Substitutions in a minibinder against a Granulicella NUDIX domain-containing protein

The starting design was a 64-residue, two-helix minibinder, modelled against a NUDIX domain-containing protein from an unclassified Granulicella, with its second helix making most of the contacts.

Target sequence: MARDRETIEAREYPVRPIPGVGAVVLREHDGRSEVLLVRRARAPLAGTWSLPGGAIELGETVAEACVREVCEETGLEVAVVEPIETFDIILRDAGGAVQYHYLIVDMLCAAQGGELRAGEDASEAVWASTEGVLERGEFALTERACTVIRRAMQRSVGLG

Starting binder sequence: DESEEEEELEEMFMEQYERLLEAAENSKNPEELRMNLQQLDDLYEVFGFRAKNLEEEEEEEEEQ

Predicted starting complex, target first:
């Protein structure tokens, strides 16, 4: 497993961008499009919802990191279908120095097996209605998360 | 139990949140406002999505 915790790059003031992944795991269930979400268990932002994801560890491909993060957080085994998009997160402190810098690759995924459960750092893992998320603001996701879910749905026509 | 570490992360989040909120409030035009609101959205991504990795790094009771 990617267990390089002793050498994980510092998250603040990194010497280079930190690569990460986000997983958009979609399914069709009884005519309803659903996306996999996880609820954060710890501060800050305990109780907020997000797509599964995390940093890419040394030695992993983007696809491998995506599969690992989904399994760790939700118990599900997924297949990566294709990349959806990449984006940059660049946040500066008051003095203008780069405090956080991530390069994120969002991947479209499909469930292959496993039993849905909350992982170590999540309080919940659920299949959420994409209509509820995107049209009614359920789960209060970030605009970036909503955007990537919309794009994933456009590419996944016919998954179910 | 990581309550002190969580308090530090929460303080870091709130400090950045207040700074970015002030920048959004002081935006001079719609384009600047959009950019500042995007940074607030990104702050949530960092702390809600990637803060897990910060906790994992600082949880190192096994820095063998």
């Amino acid at each position: 497993m990617a267990r390089d915790r002793e050498t994980i790059e510092a998250r603040e003031y990194p010497v280079r961008p930190i690569p990460g992944v986000g997983a958009v795991v979609l399914r069709e269930h009884d005519g309803r499009s659903e996306v996999l979400l996880v609820r954060r268990a710890r501060a800050p932002l305990a109780g907020t919802w997000s797509l599964p994801g995390g940093a890419i560890e040394l030695g992993e491909t983007v696809a491998e990191a995506c599969v690992r993060e989904v399994c760790e957080e939700t118990g599900l085994e997924v297949a990566v279908v294709e990349p959806i998009e990449t984006f940059d997160i660049i946040l500066r402190d008051a003095g203008g120095a780069v405090q956080y810098h991530y390069l994120i690759v969002d991947m479209l995924c499909a469930a292959q097996g496993g039993e849905l459960r909350a992982g170590e750092d999540a309080s919940e893992a659920v299949w959420a209605s994409t209509e509820g998320v995107l049209e009614r603001g359920e789960f209060a996701l970030t605009e970036r998360a909503c955007t990537v879910i919309r794009r994933a749905m456009q590419r996944s026509v016919g998954l179910g | 139990d990581e309550s002190e570490e969580e308090e530090e992360l929460e303080e870091m989040f709130m400090e950045q949140y207040e700074r970015l909120l002030e920048a959004a409030e002081n935006s001079k035009n719609p384009e600047e406002l959009r950019m500042n609101l995007q940074q607030l959205d990104d702050l949530y991504e960092v702390f809600g999505f990637r803060a897990k990795n910060l906790e994992e790094e600082e949880e190192e009771e096994e820095e063998q």

Below, three-letter residue names refer to the target unless marked as the binder's, and all substitutions were in the binder. The first helix lay against the target loop from Arg42 to Leu45. The second crossed the strand residues Ile89, Leu91, Tyr100 and Tyr102, and placed acidic side chains beside Thr142 to Arg144. All structures and binding effects described here were computed, not measured. Each mutant was made from, and compared with, the best design so far, termed the template.

1. Leucine 9 was changed to tyrosine, phenylalanine 49 to isoleucine and lysine 52 to methionine. The leucine had touched Pro44, the phenylalanine had lain against Val21, Ile104 and nearby glycines, and the lysine had paired with Glu72 and Glu73. Predicted affinity held roughly steady, and the template was kept. In a shifted pose, the tyrosine also reached Arg11, the isoleucine retained only Ile104, and the lysine's salt bridges disappeared. Gains and losses may have cancelled.

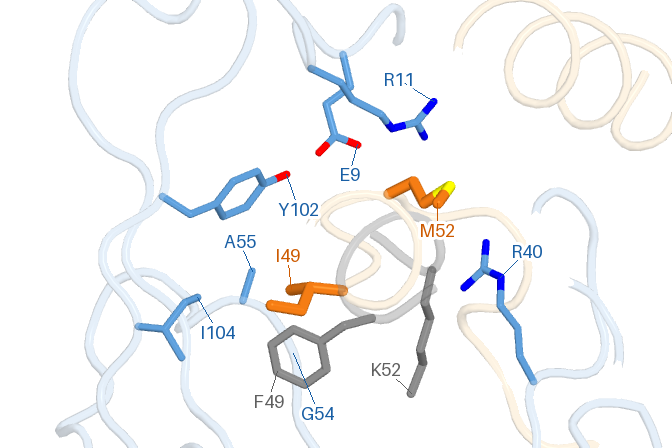
Phenylalanine 49 to isoleucine and lysine 52 to methionine near Arg11, Arg40 and Ile104, with old side chains gray, new ones orange and target residues blue. The close-ups each come from a single predicted structure, whose polar contacts are dashed; the text follows the consensus of the predictions, so the two can differ.

2. Glutamate 10 was changed to glycine, methionine 12 to glutamate and leucine 43 to tyrosine. They had contacted Pro44, Glu12 and Leu91, respectively. The mutant was predicted to perform far worse than the template. No reliable pose emerged, so any explanation is tentative: glycine can destabilize a helix, glutamate could repel Glu12, and tyrosine might crowd Leu91.

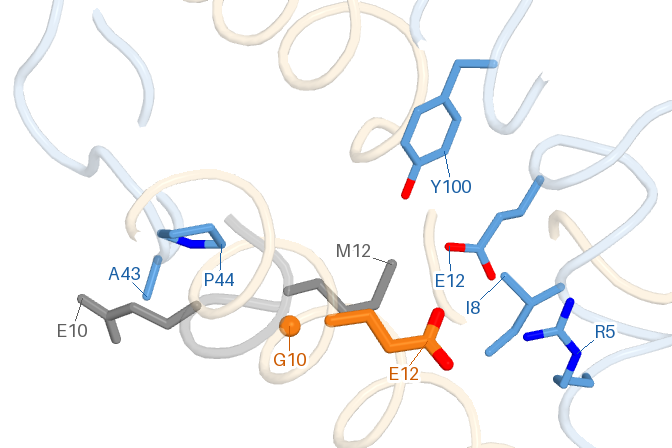
Methionine 12 to glutamate and glutamate 10 to glycine, with Glu12, Ala43 and Pro44.

3. Phenylalanine 47, which had rested on Pro44 and Tyr100, was changed to leucine, and glutamate 63, which had no stable partner, to lysine. The computed change in binding was a decrease. The leucine only grazed Arg40 and Pro44, the pose moved, and the lysine found no partner. Loss of the aromatic ring, a good match for proline and tyrosine surfaces, was the likelier cause.

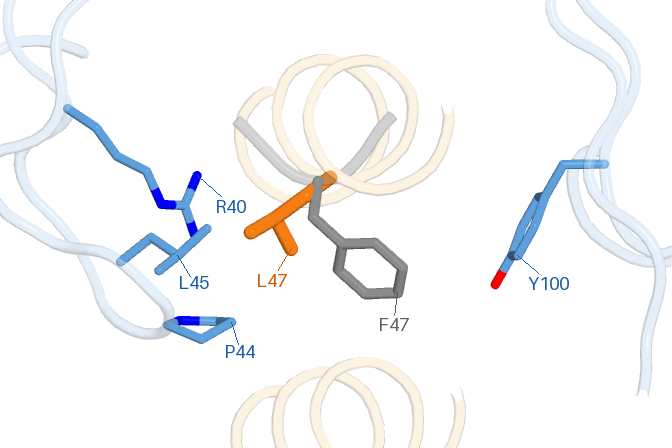
Phenylalanine 47 to leucine, with Arg40, Pro44 and Tyr100.

4. Phenylalanine 47 was changed to arginine, leucine 54 to glutamine and glutamate 60 to lysine. The ring had contacted Pro44 and Tyr100, the leucine Arg11, and the glutamate nothing consistently. Modelling suggested poorer binding. The mutant could not be placed with confidence, but replacing two hydrophobic contacts with polar side chains plausibly loosened the interface.

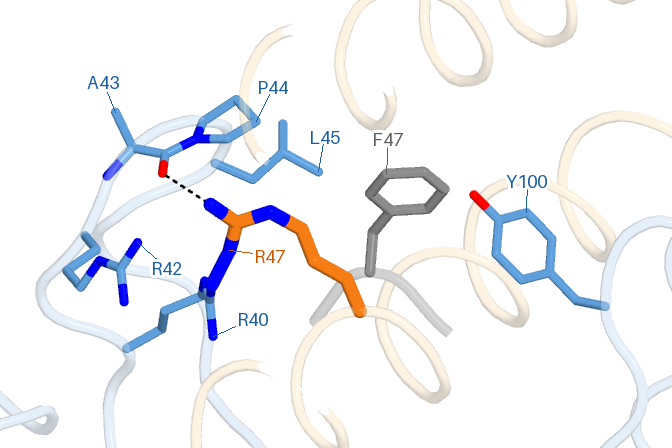
Phenylalanine 47 to arginine, with Arg40, Pro44 and Tyr100.

5. Glutamate 10, which had lain on Pro44, was changed to aspartate, and glutamate 57, which had no lasting contact, to arginine. The pair was a predicted winner for binding and became the template. The binder repositioned, with the aspartate brushing Ala43 to Leu45 and the arginine meeting Glu6, while binder Glu56 left the like-charged Asp121. Better charge matching may have helped, although neither substitution was tested alone.

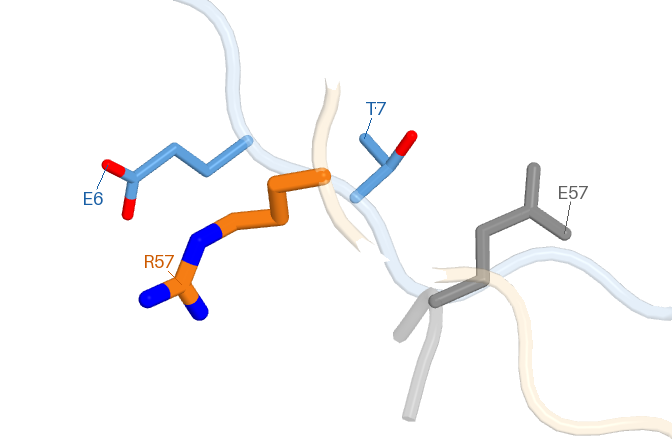
Glutamate 57 to arginine, with Glu6 and Thr7, the old binder overlaid on the new pose.

6. Glutamine 16 was changed to isoleucine and asparagine 53 to glutamate. The glutamine had hydrogen-bonded to Tyr100, and the asparagine to Tyr102 and the Arg11 backbone. Predicted binding was impaired. The pose shifted and the glutamate formed a salt bridge with Arg11, but those hydrogen bonds were lost and the isoleucine only skimmed Gln99 and Tyr100. The new ion pair apparently did not compensate in this setting.

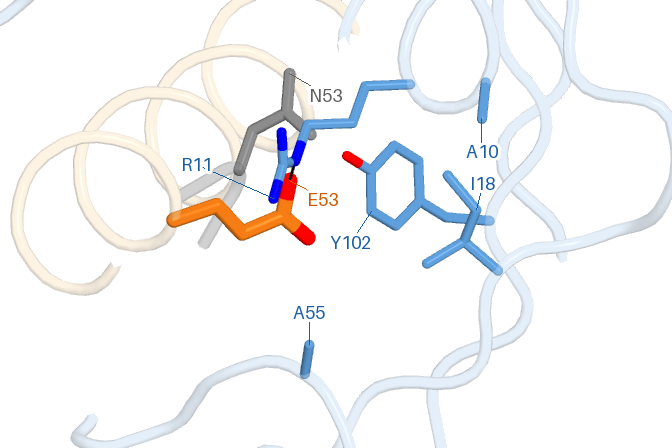
Asparagine 53 to glutamate, with Ala10, Arg11 and Tyr102.

7. Methionine 12 was changed to arginine and glutamate 55 to tyrosine. The former had lightly touched Glu12 and Tyr100, the latter Glu9 and Arg11. Modelled affinity declined. The arginine gained a salt bridge with Glu12, but the tyrosine found no steady partner and binder Gln16 lost its packing against Tyr100. Removing an acid near Arg11 may have mattered, though the contacts gave no clear explanation.

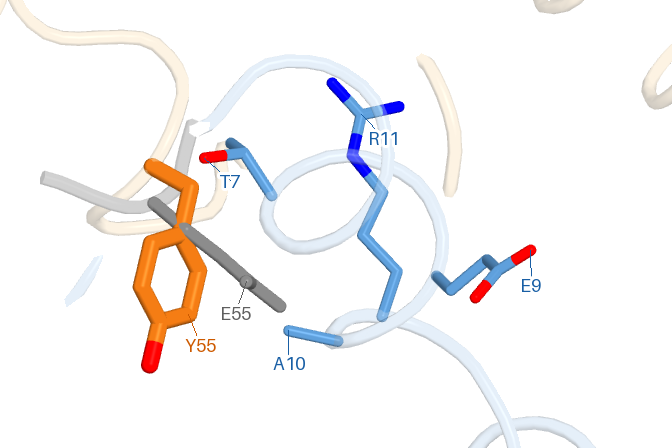
Glutamate 55 to tyrosine, with Glu9 and Arg11.

8. Phenylalanine 47 was changed to leucine, alanine 51 to valine and glutamate 63 to glutamine. The phenylalanine had touched Pro44 and made a backbone hydrogen bond to Arg40, the alanine had touched Tyr102, and the glutamate had been free. In the prediction, this mutant fared far worse than the template. The leucine kept both contacts, but the pose moved and the valine lost Tyr102. Removal of the ring and introduction of a β-branched residue, which suits helices poorly, may both have contributed.

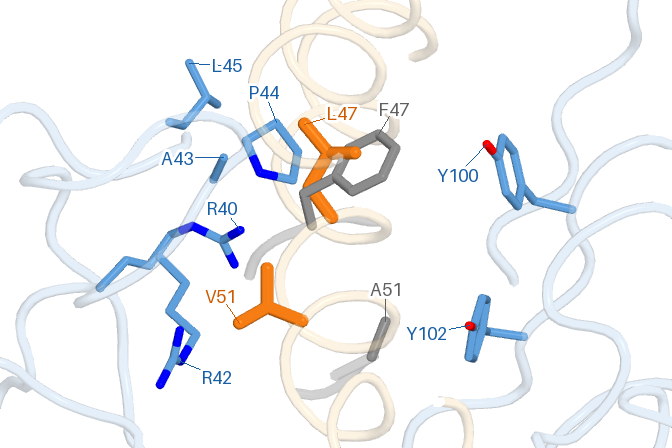
Phenylalanine 47 to leucine and alanine 51 to valine, with Arg40, Pro44 and Tyr102.

9. Valine 46 was changed to leucine and arginine 50 to lysine. The valine had sat on Tyr100 and Tyr102, while the arginine had reached among Val21, Leu51, Phe87 and Ile104 and paired with Asp106. The calculated effect was a decrease in binding. In an altered pose, the leucine added Ile89, but the lysine held no stable contact. Giving up the arginine's interactions without replacing them probably accounted for the decline.

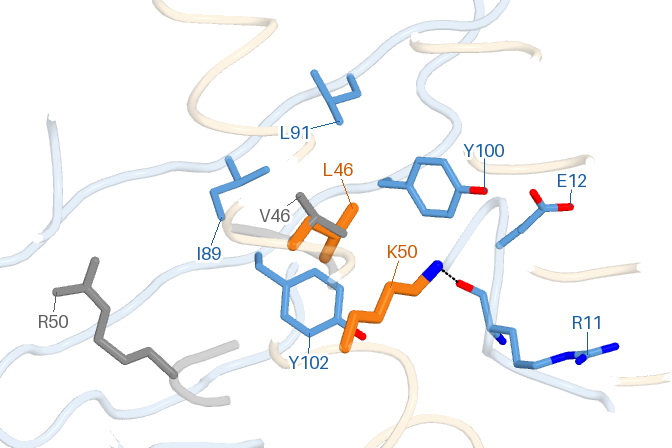
Arginine 50 to lysine and valine 46 to leucine, with Ile89, Tyr100 and Tyr102, the old binder overlaid on the new pose.

10. Aspartate 41 was changed to glutamate, arginine 50 to leucine and asparagine 53 to glutamate. The aspartate had bonded to the backbone of Glu143 and Arg144, the arginine to Asp106, and the asparagine to Tyr102 and the Arg11 backbone. The combination came out ahead in predicted binding and became the template. The pose changed: the leucine settled on Ile8, Arg11 and Tyr100, binder Glu53 paired with Arg11, and binder Glu41 kept the Glu143 bond. Binder Gln39 also gained hydrogen bonds to the backbone of Ile90 and Arg92. Because glutamate 53 had also appeared in mutant 6, its value may have depended on its neighbours, with leucine and glutamate here engaging Arg11 together.

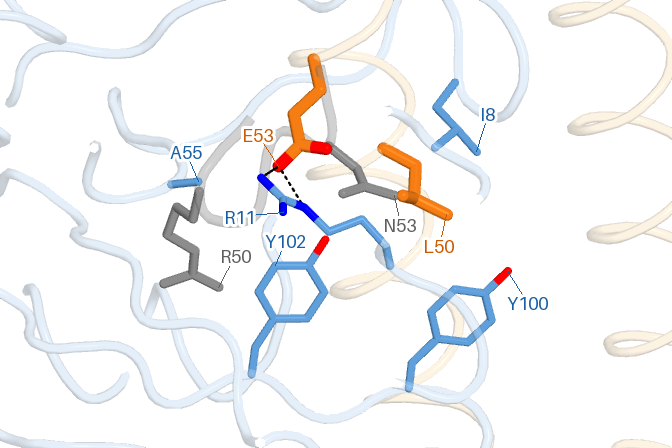
Arginine 50 to leucine and asparagine 53 to glutamate, with Ile8, Arg11 and Tyr100, the old binder overlaid on the new pose.

11. Glutamate 5, which had no regular partner, was changed to lysine, and glutamate 58, which had paired with Arg42, to tyrosine. The calculation suggested essentially unchanged binding, and the template stayed. Neither new residue engaged the target steadily, implying that this salt bridge was dispensable.

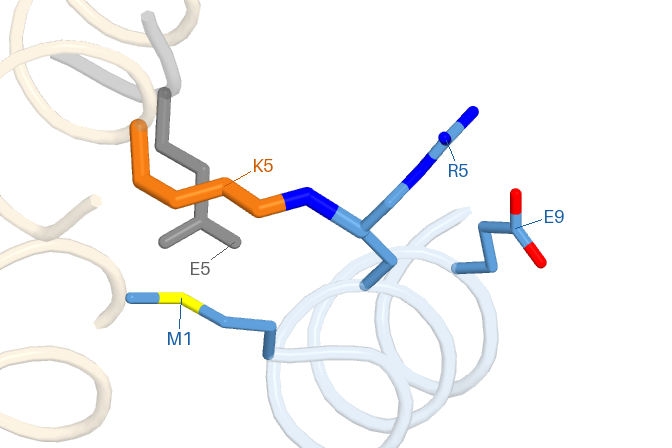
Glutamate 5 to lysine, with Met1, Arg5 and Glu9.

12. Arginine 19 was changed to phenylalanine, glutamate 53 to lysine and glutamate 56 to alanine. The arginine had bonded to the Arg92 backbone and touched Asp93 and Ala94, glutamate 53 had paired with Arg11, and glutamate 56 had lain near Glu69 and Glu72. Computed binding was severely impaired. The phenylalanine kept the packing but not the hydrogen bond, binder Gln39 lost its backbone bonds, and the alanine made no contact. The lysine now faced Arg11, so repulsion probably compounded the lost bonds.

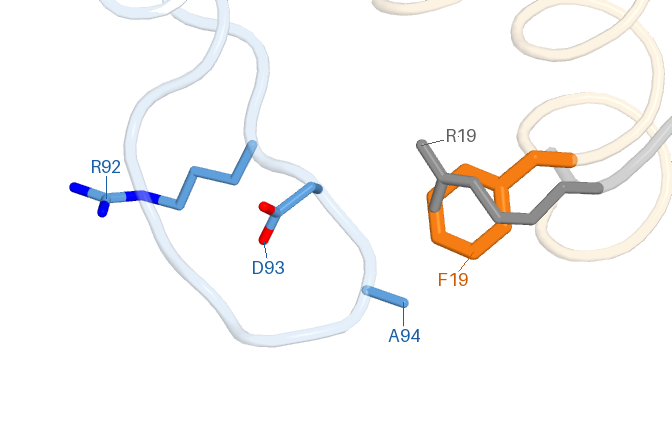
Arginine 19 to phenylalanine, with Arg92, Asp93 and Ala94.

13. Arginine 19, which had lain along Arg92 to Ala94, was changed to leucine, and glutamate 56, near Glu69 and Glu72, to phenylalanine. Predicted affinity fell. The phenylalanine met Glu57, but the leucine had no steady contact and binder Gln39 again lost its backbone bonds. This suggested that the arginine helped hold the binder against that strand.

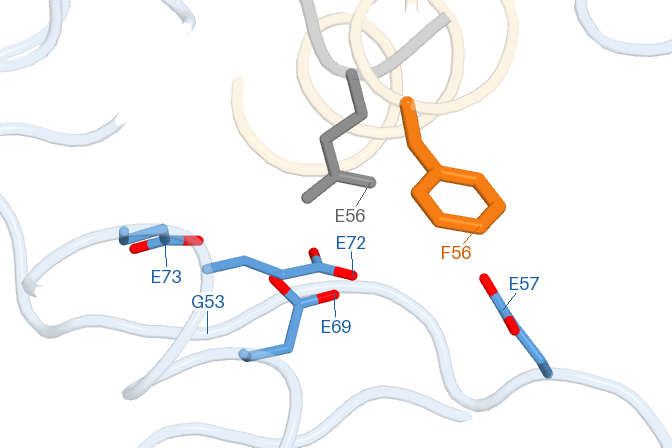
Glutamate 56 to phenylalanine, with Glu57, Glu69 and Glu72.

14. Glutamate 41 was changed to asparagine and glutamate 58 to lysine. The first had touched Thr142 and bonded to the Glu143 backbone, and the second had paired with Arg42. The mutant was modelled as on par with the template, which was retained. The asparagine preserved the backbone bond, which may have mattered more than charge. The lysine sat near Arg42 without evident cost, perhaps offset by a new salt bridge from binder Glu8 to Arg5.

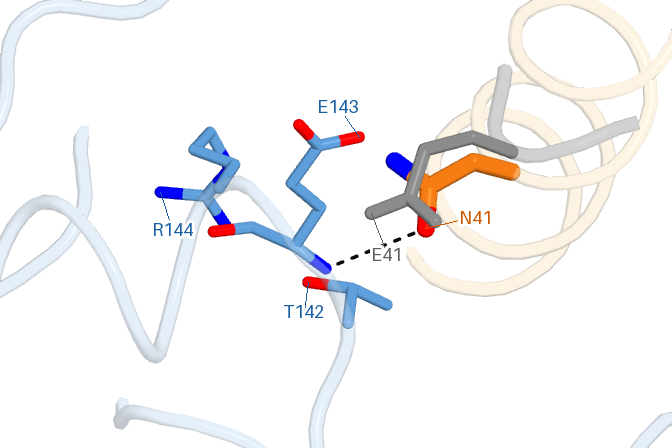
Glutamate 41 to asparagine, with Thr142, Glu143 and Arg144.

15. Glutamate 6 was changed to lysine, arginine 19 to glutamate and leucine 54 to glutamate. They had, respectively, paired with Arg42, bonded to the Arg92 backbone and grazed Ile8. The predicted change was a reduction in binding. Binder Glu54 packed against Ile8, but the lysine confronted Arg42, binder Glu19 disengaged, and binder Gln39 lost its backbone bonds once more. Either charge reversal could have been responsible.

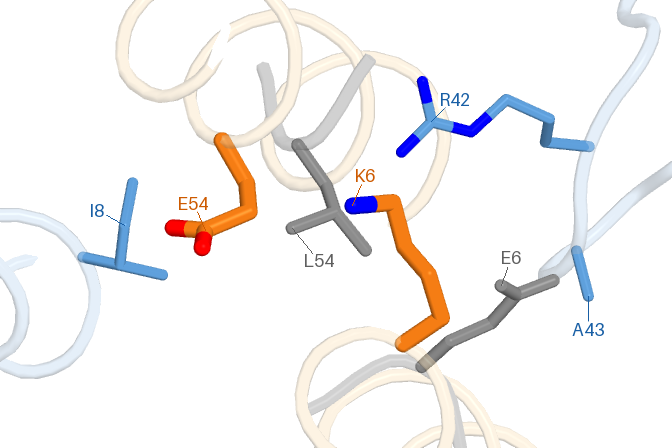
Glutamate 6 to lysine and leucine 54 to glutamate, with Ile8, Arg42 and Ala43.

16. Aspartate 42, which had touched Ile89, was changed to asparagine, and glutamate 55, which had leaned on Arg42, to aspartate. Modelling pointed to better binding, and this mutant became the template. The asparagine added packing and a backbone hydrogen bond at Ile90, while the aspartate formed salt bridges with Arg40 and Arg42. Both may have helped: an amide can donate a hydrogen bond where a carboxylate cannot, and the shorter acid seemed better placed for the arginines.

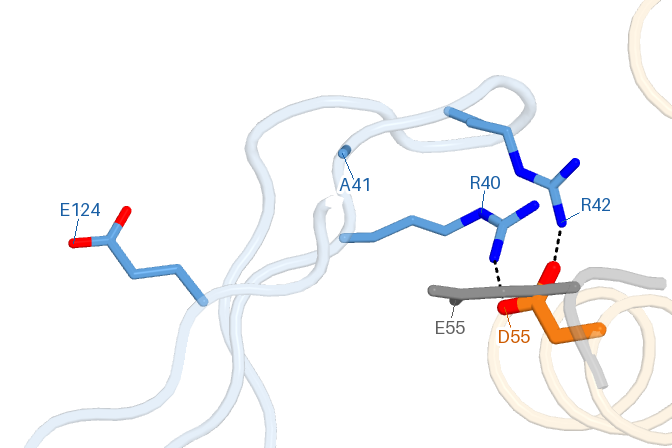
Glutamate 55 to aspartate, with Arg40 and Arg42.

17. Glutamate 2 was changed to leucine, leucine 43 to methionine and phenylalanine 47 to tyrosine. The glutamate had been free, the leucine had rested on Leu91, and the ring had lightly contacted Pro44, Leu45 and Tyr100. The set was neutral for predicted binding and was not carried forward. The new leucine brushed Ala43, the methionine kept Leu91, and the tyrosine skimmed Leu45, Leu91 and Tyr100. Conserving hydrophobic and aromatic character probably explained the tolerance.

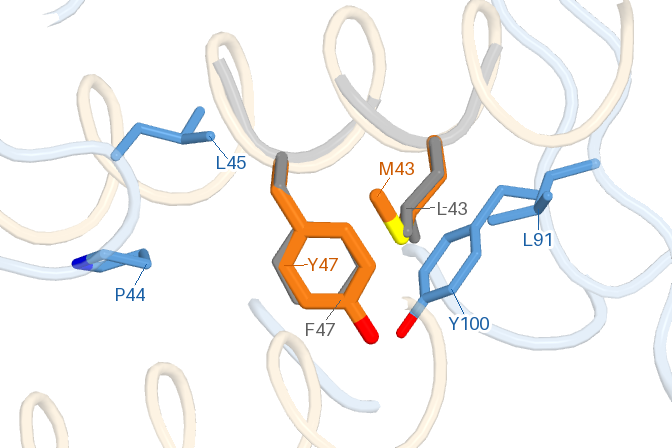
Phenylalanine 47 to tyrosine and leucine 43 to methionine, with Leu45, Leu91 and Tyr100.

The best design overall was mutant 16, which also carried the substitutions of mutants 5 and 10. Its new binder residues were Asp10, Glu41, Asn42, Leu50, Glu53, Asp55 and Arg57. It was predicted to bind far better than the starting design, and its interface was modelled with confidence.

Final binder sequence: DESEEEEELDEMFMEQYERLLEAAENSKNPEELRMNLQQLENLYEVFGFLAKELDEREEEEEEQ

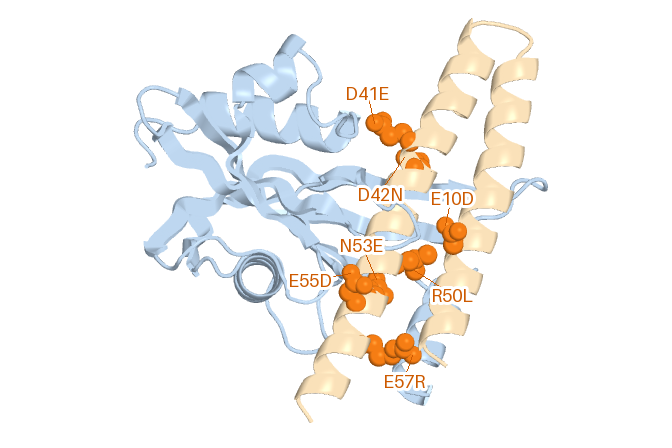
The whole final complex, with the target pale blue, the binder pale orange and side chains that differ from the start as orange spheres.

The predictions favored a hydrophobic centre bordered by hydrogen bonds to the target's backbone. In the centre, binder position 43 suited leucine or methionine against Leu91, valine 46 and phenylalanine 49 together covered Tyr100, Tyr102 and Ile104, and leucine 50 met Arg11 and Tyr100. Leucine 9, phenylalanine 13 and tyrosine 44 of the binder covered Pro44 and Leu45. An aromatic ring appeared preferable at binder position 47, although its light final contacts did not explain why. At the border, the favored binder residues were Arg19, Gln39 and Asn42 for the backbone of Ile90 and Arg92, a hydrogen-bond acceptor at 41 for the Glu143 backbone, and glutamate at 45 for Thr142 and Arg144. Acids at binder positions 53 and 55 matched Arg11 and the Arg40–Arg42 pair, respectively.

The predictions disfavored mutants that replaced binder Arg19, removed the ring at 47, or put lysine at 6 or 53 opposite the target's arginines. Glycine at 10, a charge at 12 and valine at 51 also accompanied losses, whereas binder positions 2, 5 and 58 tolerated change. Since every mutant combined substitutions, these preferences for individual positions remain inferences.